# Substitutions in a minibinder against an NTF2 family protein

The target is a nuclear transport factor 2 family protein from a Chloroflexota bacterium.

Target sequence: MPLTGDDRSEIIVLAGRYSQSLDLRDPDGWRSCFTDDAVMEMELQELWITGDALWGLASGVTDNDDDRVSRHQPSNFVIDGDGDEATMKSYCTVVTGGSRDNPFVEPARITFQGRYEDRLRRVDGAWKIAHRKIITDWIDSDINAEVTSAQSDSSVSEAAS

Starting minibinder sequence: MRIVYPEPNAEAAREVLDILGLRGFSYLTSFEVNVSDEKLPAAEAALRKHGARYEVAPARRRR

Backbone model:
Amino acid sequence: MPLTGDDRSEIIVLAGRYSQSLDLRDPDGWRSCFTDDAVMEMELQELWITGDALWGLASGVTDNDDDRVSRHQPSNFVIDGDGDEATMKSYCTVVTGGSRDNPFVEPARITFQGRYEDRLRRVDGAWKIAHRKIITDWIDSDINAEVTSAQSDSSVSEAAS
Amino acid sequence: MRIVYPEPNAEAAREVLDILGLRGFSYLTSFEVNVSDEKLPAAEAALRKHGARYEVAPARRRR
């Protein structure tokens, strides 16, 4: 059965819920985006996250996270599917700048540019991410200004968590 | 080779990530990751040192 217009709309909303749940620290919204067996894959790092490590990404709070604002901005959606299975390809840009206390500190800048390749599944009437592959095109090493492995330092929390 | 450790262990994860040059992911507490033959012994030693339960499996395709 081909995807309906309602299916495509729900999938675009899912992409937005993913980004907002992470950026705004909504762990219930975040968890709702994923199937129970979901995998998040960082393609460049050859690393895969599942289970509690995945569920906990939107509930992490640090002093730096409270002071800095990041926004994951997905775009350019290509959605294909049949029945209860779909794929979605999209771009993602993360913009970081300002702070909750002072929006005039530091100009906003792009800190991650990449794209997602997703497998989606409808579970109990809701579309969810079964696999998200995060493909890094560029990441700002100064955000992770830590030692010698600057180009491999793409942070999931910075770029696409 | 691939290391798979599904149970959270922040100290083990941090040290393995440092060995792999992935410090930006230090908030992760468990993961699967492909590890080069060169780095595998050090990664396993770190996991054992912190009492992490893990498996080693054939490398996973990334593409």
């Amino acid at each position: 059965m081909p995807l309906t217009g309602d299916d495509r709309s729900e999938i675009i909303v899912l992409a937005g819920r993913y980004s907002q749940s992470l950026d705004l620290r909504d762990p219930d919204g975040w968890r709702s985006c994923f199937t129970d067996d979901a995998v998040m894959e960082m393609e460049l790092q050859e690393l895969w996250i599942t289970g509690d490590a995945l569920w906990g990404l939107a509930s992490g709070v640090t002093d730096n996270d409270d002071d800095r604002v990041s926004r994951h901005q997905p775009s350019n959606f290509v959605i294909d599917g049949d029945g209860d299975e779909a794929t979605m390809k999209s771009y993602c840009t993360v913009v970081t700048g300002g702070s909750r206390d002072n929006p005039f500190v530091e100009p906003a800048r792009i800190t991650f540019q990449g794209r997602y390749e997703d497998r989606l599944r409808r579970v109990d009437g809701a579309w969810k991410i079964a696999h998200r592959k995060i493909i890094t095109d560029w990441i700002d090493s100064d955000i992770n200004a830590e030692v010698t492995s600057a180009q491999s330092d793409s942070s999931v929390s910075e770029a696409a968590s | 080779m691939r290391i798979v450790y599904p149970e959270p262990n922040a100290e083990a994860a941090r040290e393995v990530l440092d060995i792999l040059g992935l410090r930006g992911f230090s908030y992760l507490t468990s993961f699967e990751v492909n590890v080069s033959d060169e780095k595998l012994p050090a990664a396993e030693a770190a996991l054992r040192k912190h009492g992490a339960r893990y498996e080693v499996a054939p490398a996973r395709r990334r593409r």

All structures and binding effects described here are computed predictions, and none has been measured.

## 1. F31Y

Does F31Y make a worse binder than the starting design?

No, predicted binding is about the same. In the binder's second strand, either ring rests against target Leu47, so the added hydroxyl seems tolerated. The starting sequence remains the working design, on which each mutant is built until a better one replaces it.

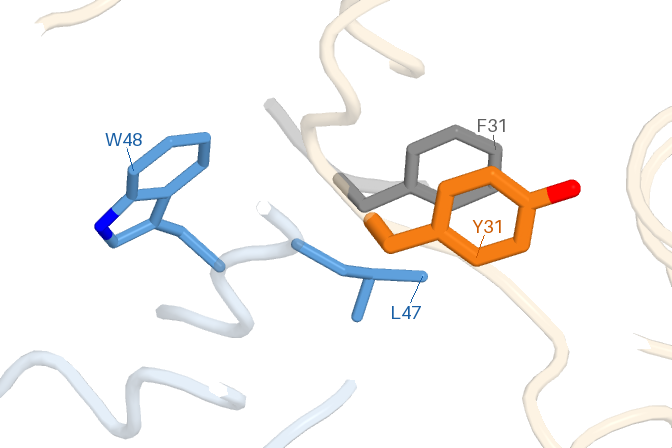
F31Y beside target Leu47 and Trp48, with the old side chain gray, the new one orange and target residues blue. These views use one predicted model apiece and draw its polar contacts as dashes; the description keeps to bonds found in a majority of the models.

## 2. R61L

Does R61L deserve priority when choosing binders to make?

Not particularly; predicted binding is unchanged. Binder Arg61, in the C-terminal tail, only grazes target Trp48, and leucine finds no lasting contact. There is apparently little to lose here.

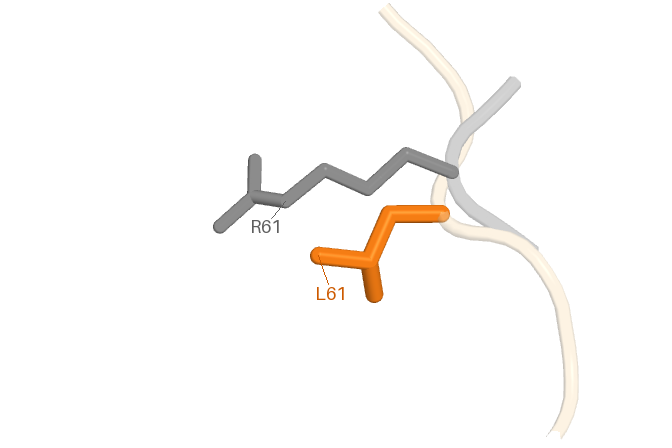
R61L, with no target residue near enough to draw.

## 3. R2E+R60K+R62M

Would R2E+R60K+R62M leave binding unaffected?

No, binding is predicted to drop. In the working design, binder Arg2 brushes target Trp48 from the first strand, while in the tail Arg60 leans on that ring and Arg62 forms a salt bridge with target Glu46. The mutant cannot be placed reliably. Losing positive charge near an acidic patch may hurt, but no single substitution can be blamed.

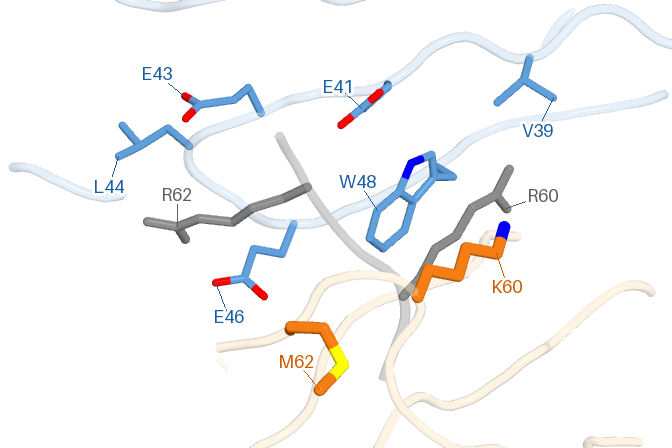
R62M and R60K overlaid on the working design's pose, near target Glu41, Glu43, Glu46 and Trp48.

## 4. L22F+L28H+N34A

What is the call on L22F+L28H+N34A: keep, cut or indifferent?

Cut; predicted binding worsens greatly. Beforehand, binder loop residue Leu22 meets target Gln45, binder Leu28 meets target Leu47 and Ile49, and binder Asn34, in the second strand, hydrogen-bonds to target Glu46. Histidine is more polar than leucine and alanine lacks asparagine's amide, but without a dependable pose these are only possible causes.

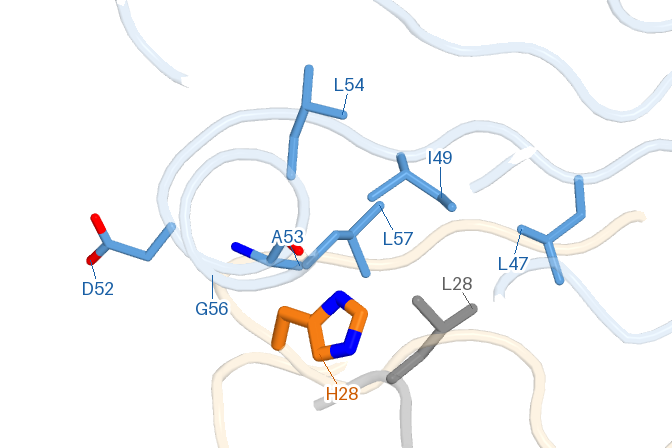
L28H overlaid on the working design's pose, near target Leu47, Ile49 and Leu57.

## 5. R62A

Does R62A leave binding better or worse than in the working design?

Neither; the predictions are about equal. The binder's tail gives up its salt bridge to target Glu46 and its backbone hydrogen bond to target Lys133, and alanine just skims target Glu41. These links appear dispensable when the rest is intact.

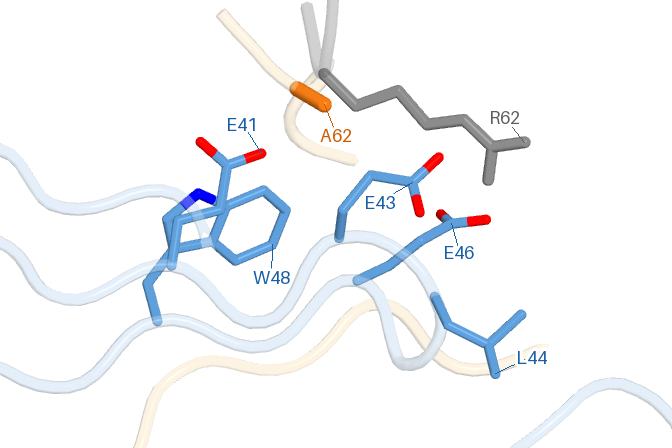
R62A near target Glu41, Glu43, Glu46 and Trp48.

## 6. V33N

What outcome is expected for V33N relative to the working design?

Binding is predicted to be impaired. Binder Val33, in the second strand, sits against target Leu47. Asparagine keeps that contact and adds hydrogen bonds to the backbone of target Gln45 and Glu46, while binder Arg62 gains one to the backbone of target Leu44. Plausibly, these bonds cannot repay the loss of a hydrophobic, strand-favoring side chain.

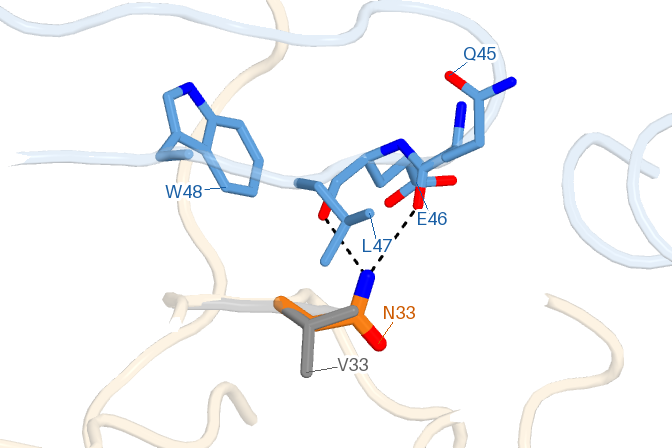
V33N beside target Gln45, Glu46, Leu47 and Trp48.

## 7. Y27E

Is the binder worse after Y27E?

No, it is modelled to bind about as well. Binder loop residue Tyr27 touches target Leu57 and Val156 and hydrogen-bonds to the latter's backbone. Glutamate loses these contacts and lies near the like charge of target Asp63. The pose shifts, which may compensate.

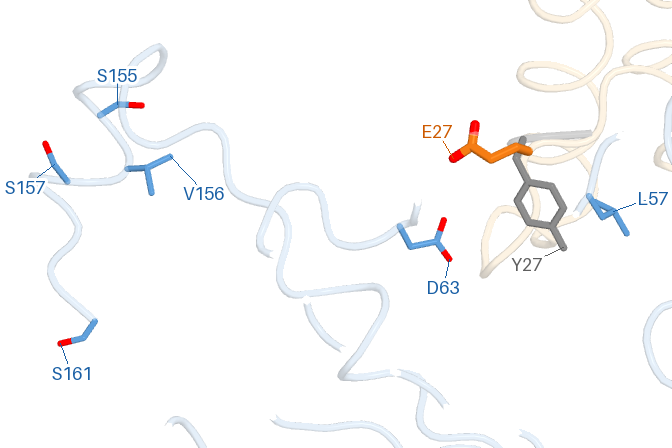
Y27E with target Leu57, Asp63 and Val156.

## 8. F25A+L28M+V33P

Should F25A+L28M+V33P be a priority to make?

No; predicted binding falls sharply, and no trustworthy pose emerges. Binder loop residue Phe25 normally covers target Met42, Gln45 and Val156, while binder Leu28 and Val33 both meet target Leu47. Proline may distort the strand that pairs with the target, though its effect is not separated from the other two.

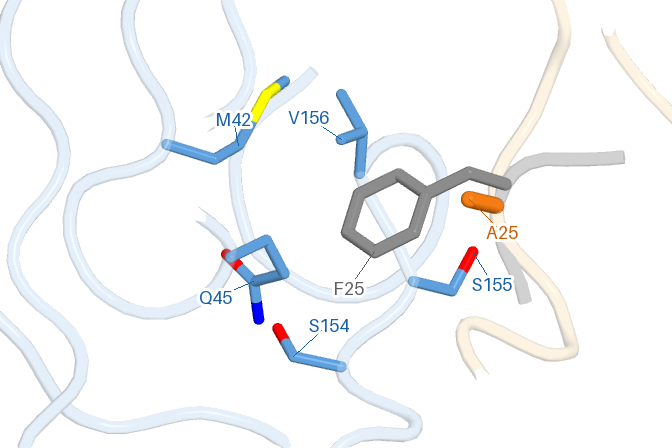
F25A overlaid on the working design's pose, near target Met42, Gln45 and Val156.

## 9. L17W+L28Y+F31A

Is it true that L17W+L28Y+F31A makes no difference to binding?

No, computed binding drops. All three binder positions originally touch target Leu47: Leu17 faintly from the first helix, Leu28 and Phe31 more fully. Enlarging two side chains and truncating the third may spoil this hydrophobic cluster, but the mutant's placement is uncertain.

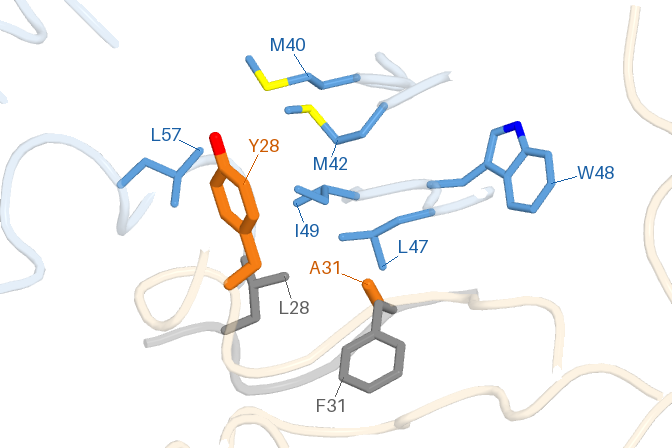
L28Y and F31A near target Met42, Leu47, Ile49 and Leu57.

## 10. R23Q+G24E+Y27F

Is R23Q+G24E+Y27F one to keep, cut or regard with indifference?

Indifference fits; predicted binding is flat. In the binder's loop, Gln23 loses arginine's faint contact with target Thr148 and Val147, and Glu24 stays peripheral. Binder Phe27 still meets target Leu57 but lacks the hydroxyl for bonding to target Val156. Binder Arg63 gains a backbone hydrogen bond to target Lys133, with no evident net benefit.

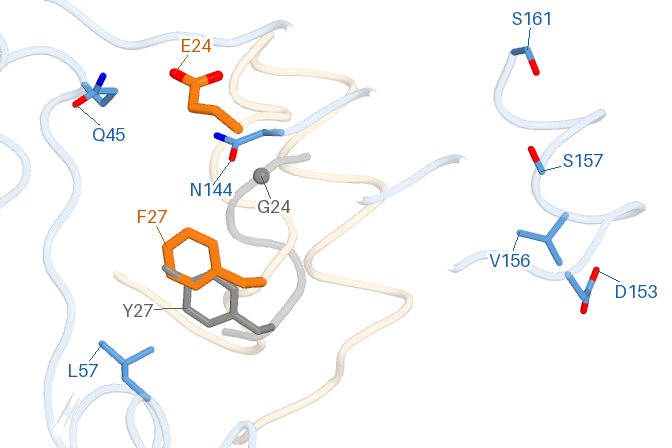
Y27F and G24E with target Gln45, Leu57, Asn144 and Val156.

## 11. Y27F+D37E+K39L

Does Y27F+D37E+K39L bind better or worse than the working design?

Neither; modelled binding looks about equal. Binder Phe27 lies against target Leu57 and Ala159, again suggesting that the tyrosine hydroxyl is optional. Positions 37 and 39, in the binder's second helix, have no persistent target contact before or after.

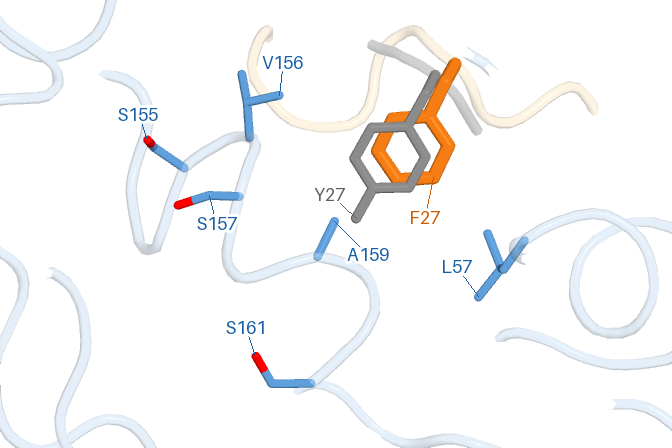
Y27F beside target Leu57, Val156 and Ala159.

## 12. R63Q

How is R63Q expected to compare with the working design?

Predicted binding is comparable. The binder's last residue loses its salt bridge to target Glu43, and glutamine makes no stable replacement. An ion pair at a chain end, probably mobile and exposed to water, may be worth little.

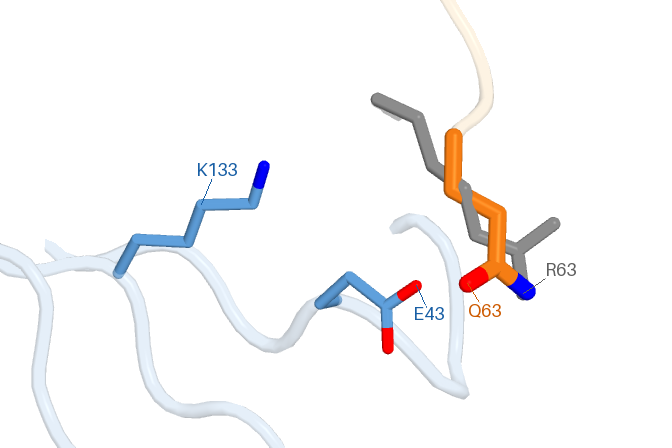
R63Q with target Glu43 and Lys133.

## 13. R60L

Does R60L weaken the binder?

No, computed binding stays about level. At this position in the binder's tail, leucine leans on target Trp48 as arginine does. The contact seems not to need a positive charge, perhaps because both side chains offer the ring an aliphatic surface.

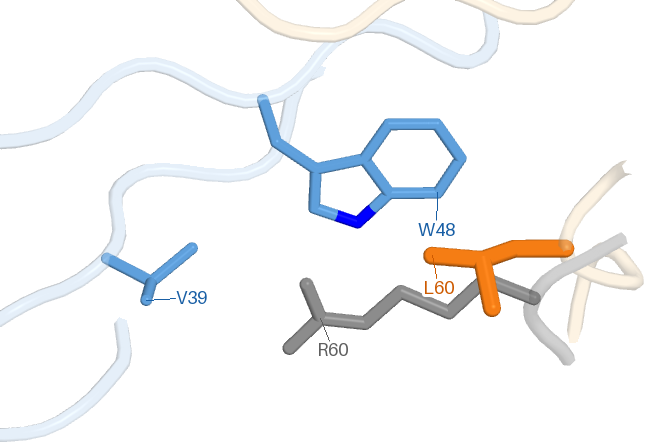
R60L beside target Val39 and Trp48.

## 14. E32L

Is E32L worth prioritizing?

No; predicted binding falls. In the binder's second strand, leucine retains both glutamate's backbone hydrogen bond with target Trp48 and its packing there. The pose shifts, and target Leu47 exchanges binder Leu28 for Phe25 as a neighbor. These contacts do not clearly explain the loss.

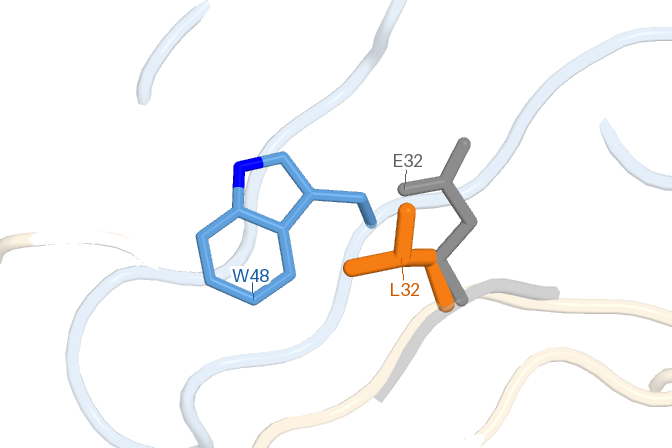
E32L beside target Trp48.

## 15. F25D

Would binding be unaffected by F25D?

Yes, essentially, in the prediction. The binder loses its ring contacts with target Met42, Gln45 and Val156, and aspartate merely brushes target Ser157. The pose adjusts: binder Tyr27 reaches target Gly60 and Val61, and binder Leu28 trades target Leu47 for Val156. This repacking may offset the missing ring.

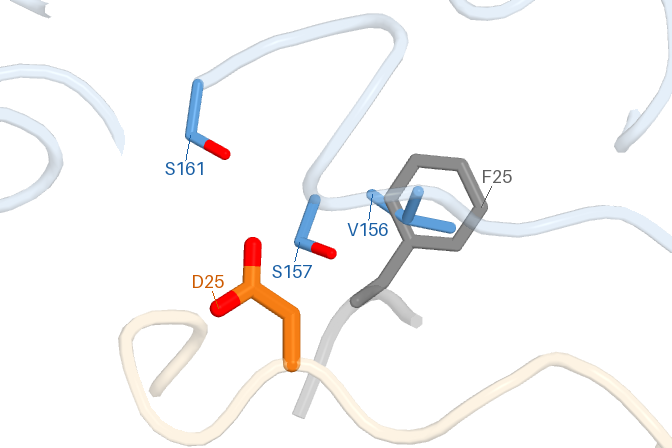
F25D with the old binder overlaid on the new pose, near target Val156, Ser157 and Ser161.

## 16. L22I+S26H+S30N

Keep, cut or indifferent: which suits L22I+S26H+S30N?

Keep; predicted binding improves, and this mutant becomes the working design. All three substitutions lie in a binder loop. Ile22 meets target Gln45 as leucine does, position 26 still has no regular partner, and Asn30, like serine, grazes target Ala53. Binder Leu28 loses contact with target Leu47. Nothing here explains the gain or singles out one substitution.

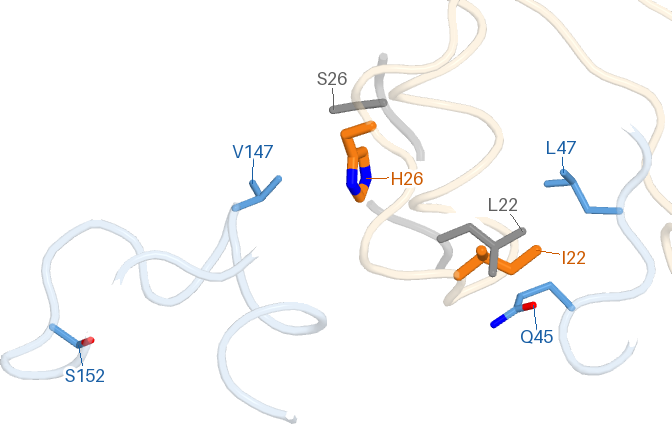
L22I and S26H with target Gln45, Leu47, Val147 and Ser152.

## 17. H26D+E32L+V33G

Is binding better or worse after H26D+E32L+V33G?

It is predicted to be much worse, with no reliable pose, so the working design stands. Binder His26 has no firm contact to lose, but Glu32 and Val33 meet target Trp48 and Leu47, respectively. Glycine removes the hydrophobic side chain and may loosen the strand, and E32L is unfavorable alone in mutant 14. Their separate shares here are unknown.

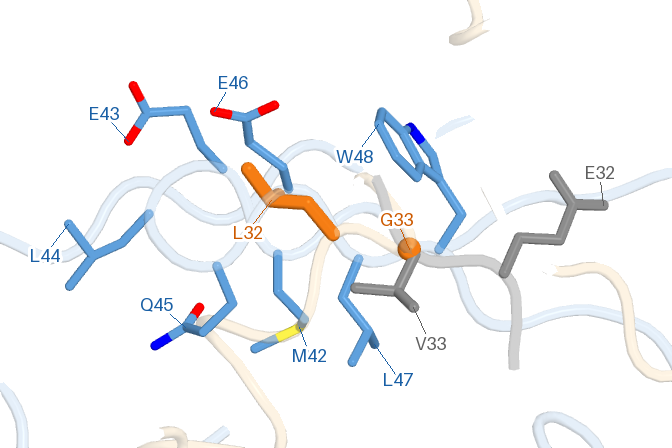
E32L and V33G overlaid on the working design's pose, along target Gln45, Glu46, Leu47 and Trp48.

## 18. Y5L

What is the expected outcome of Y5L relative to the working design?

Predicted binding is greatly improved, and the substitution is carried forward. Neither tyrosine nor leucine at this site in the binder's first strand holds a target contact. Yet the pose shifts: binder Pro8 meets target Asp52, binder Phe25 reaches target Leu47, and binder Asn30 hydrogen-bonds to the backbone of target Thr50. The effect appears indirect, perhaps because the smaller side chain lets the binder settle differently.

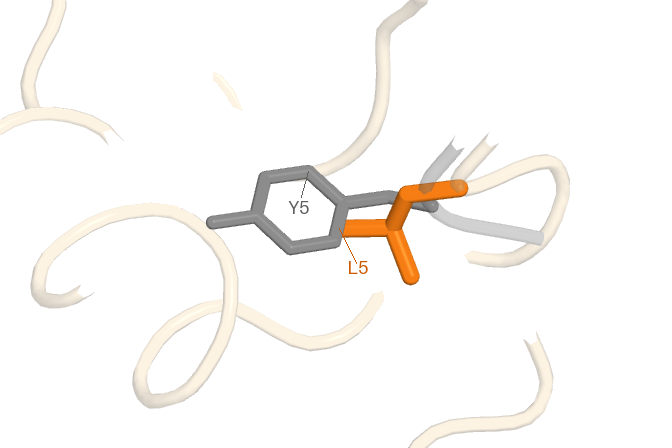
Y5L, with no target residue near enough to draw.

## What the target favors

The best design overall carries Y5L+L22I+S26H+S30N. It is predicted to bind far better than the start, through a confidently modelled interface.

Final sequence: MRIVLPEPNAEAAREVLDILGIRGFHYLTNFEVNVSDEKLPAAEAALRKHGARYEVAPARRRR

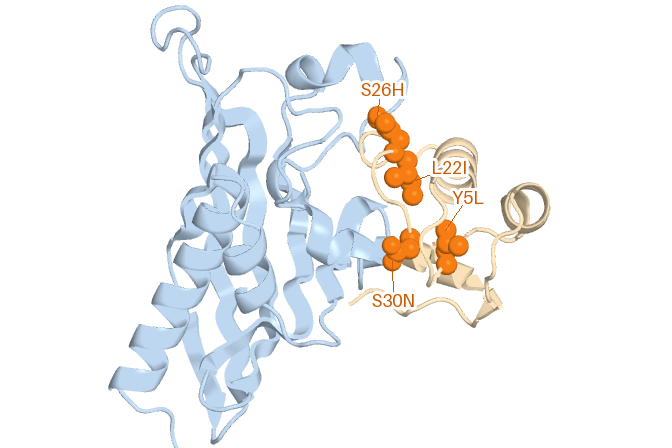
The whole final complex, with the target pale blue, the binder pale orange and side chains that differ from the start as orange spheres.

The predictions favor a binder strand that pairs with target Glu46 through Trp48. Binder Glu32 and Asn34 supply the backbone hydrogen bonds, and the Asn34 amide also bonds to target Glu46. Against target Leu47, the binder does well with hydrophobic valine at 33 and either phenylalanine or tyrosine at 31. Around this strand, nonpolar binder Ile22, Phe25 and Leu28 cover target Met42, Gln45, Leu47 and Ile49, while polar binder Asn30 bonds to the backbone of target Thr50 and Ala53. Leucine is favored over tyrosine at binder position 5, despite lying off the interface.

Binder positions 25 and 27 tolerate even acidic residues, and single substitutions at 60 through 63 matter little in the starting design. The predictions argue against asparagine at 33, leucine at 32 and replacing Arg2, Arg60 and Arg62 together. Proline or glycine at 33 and replacements for Leu28 also look risky, though that evidence comes only from combined substitutions.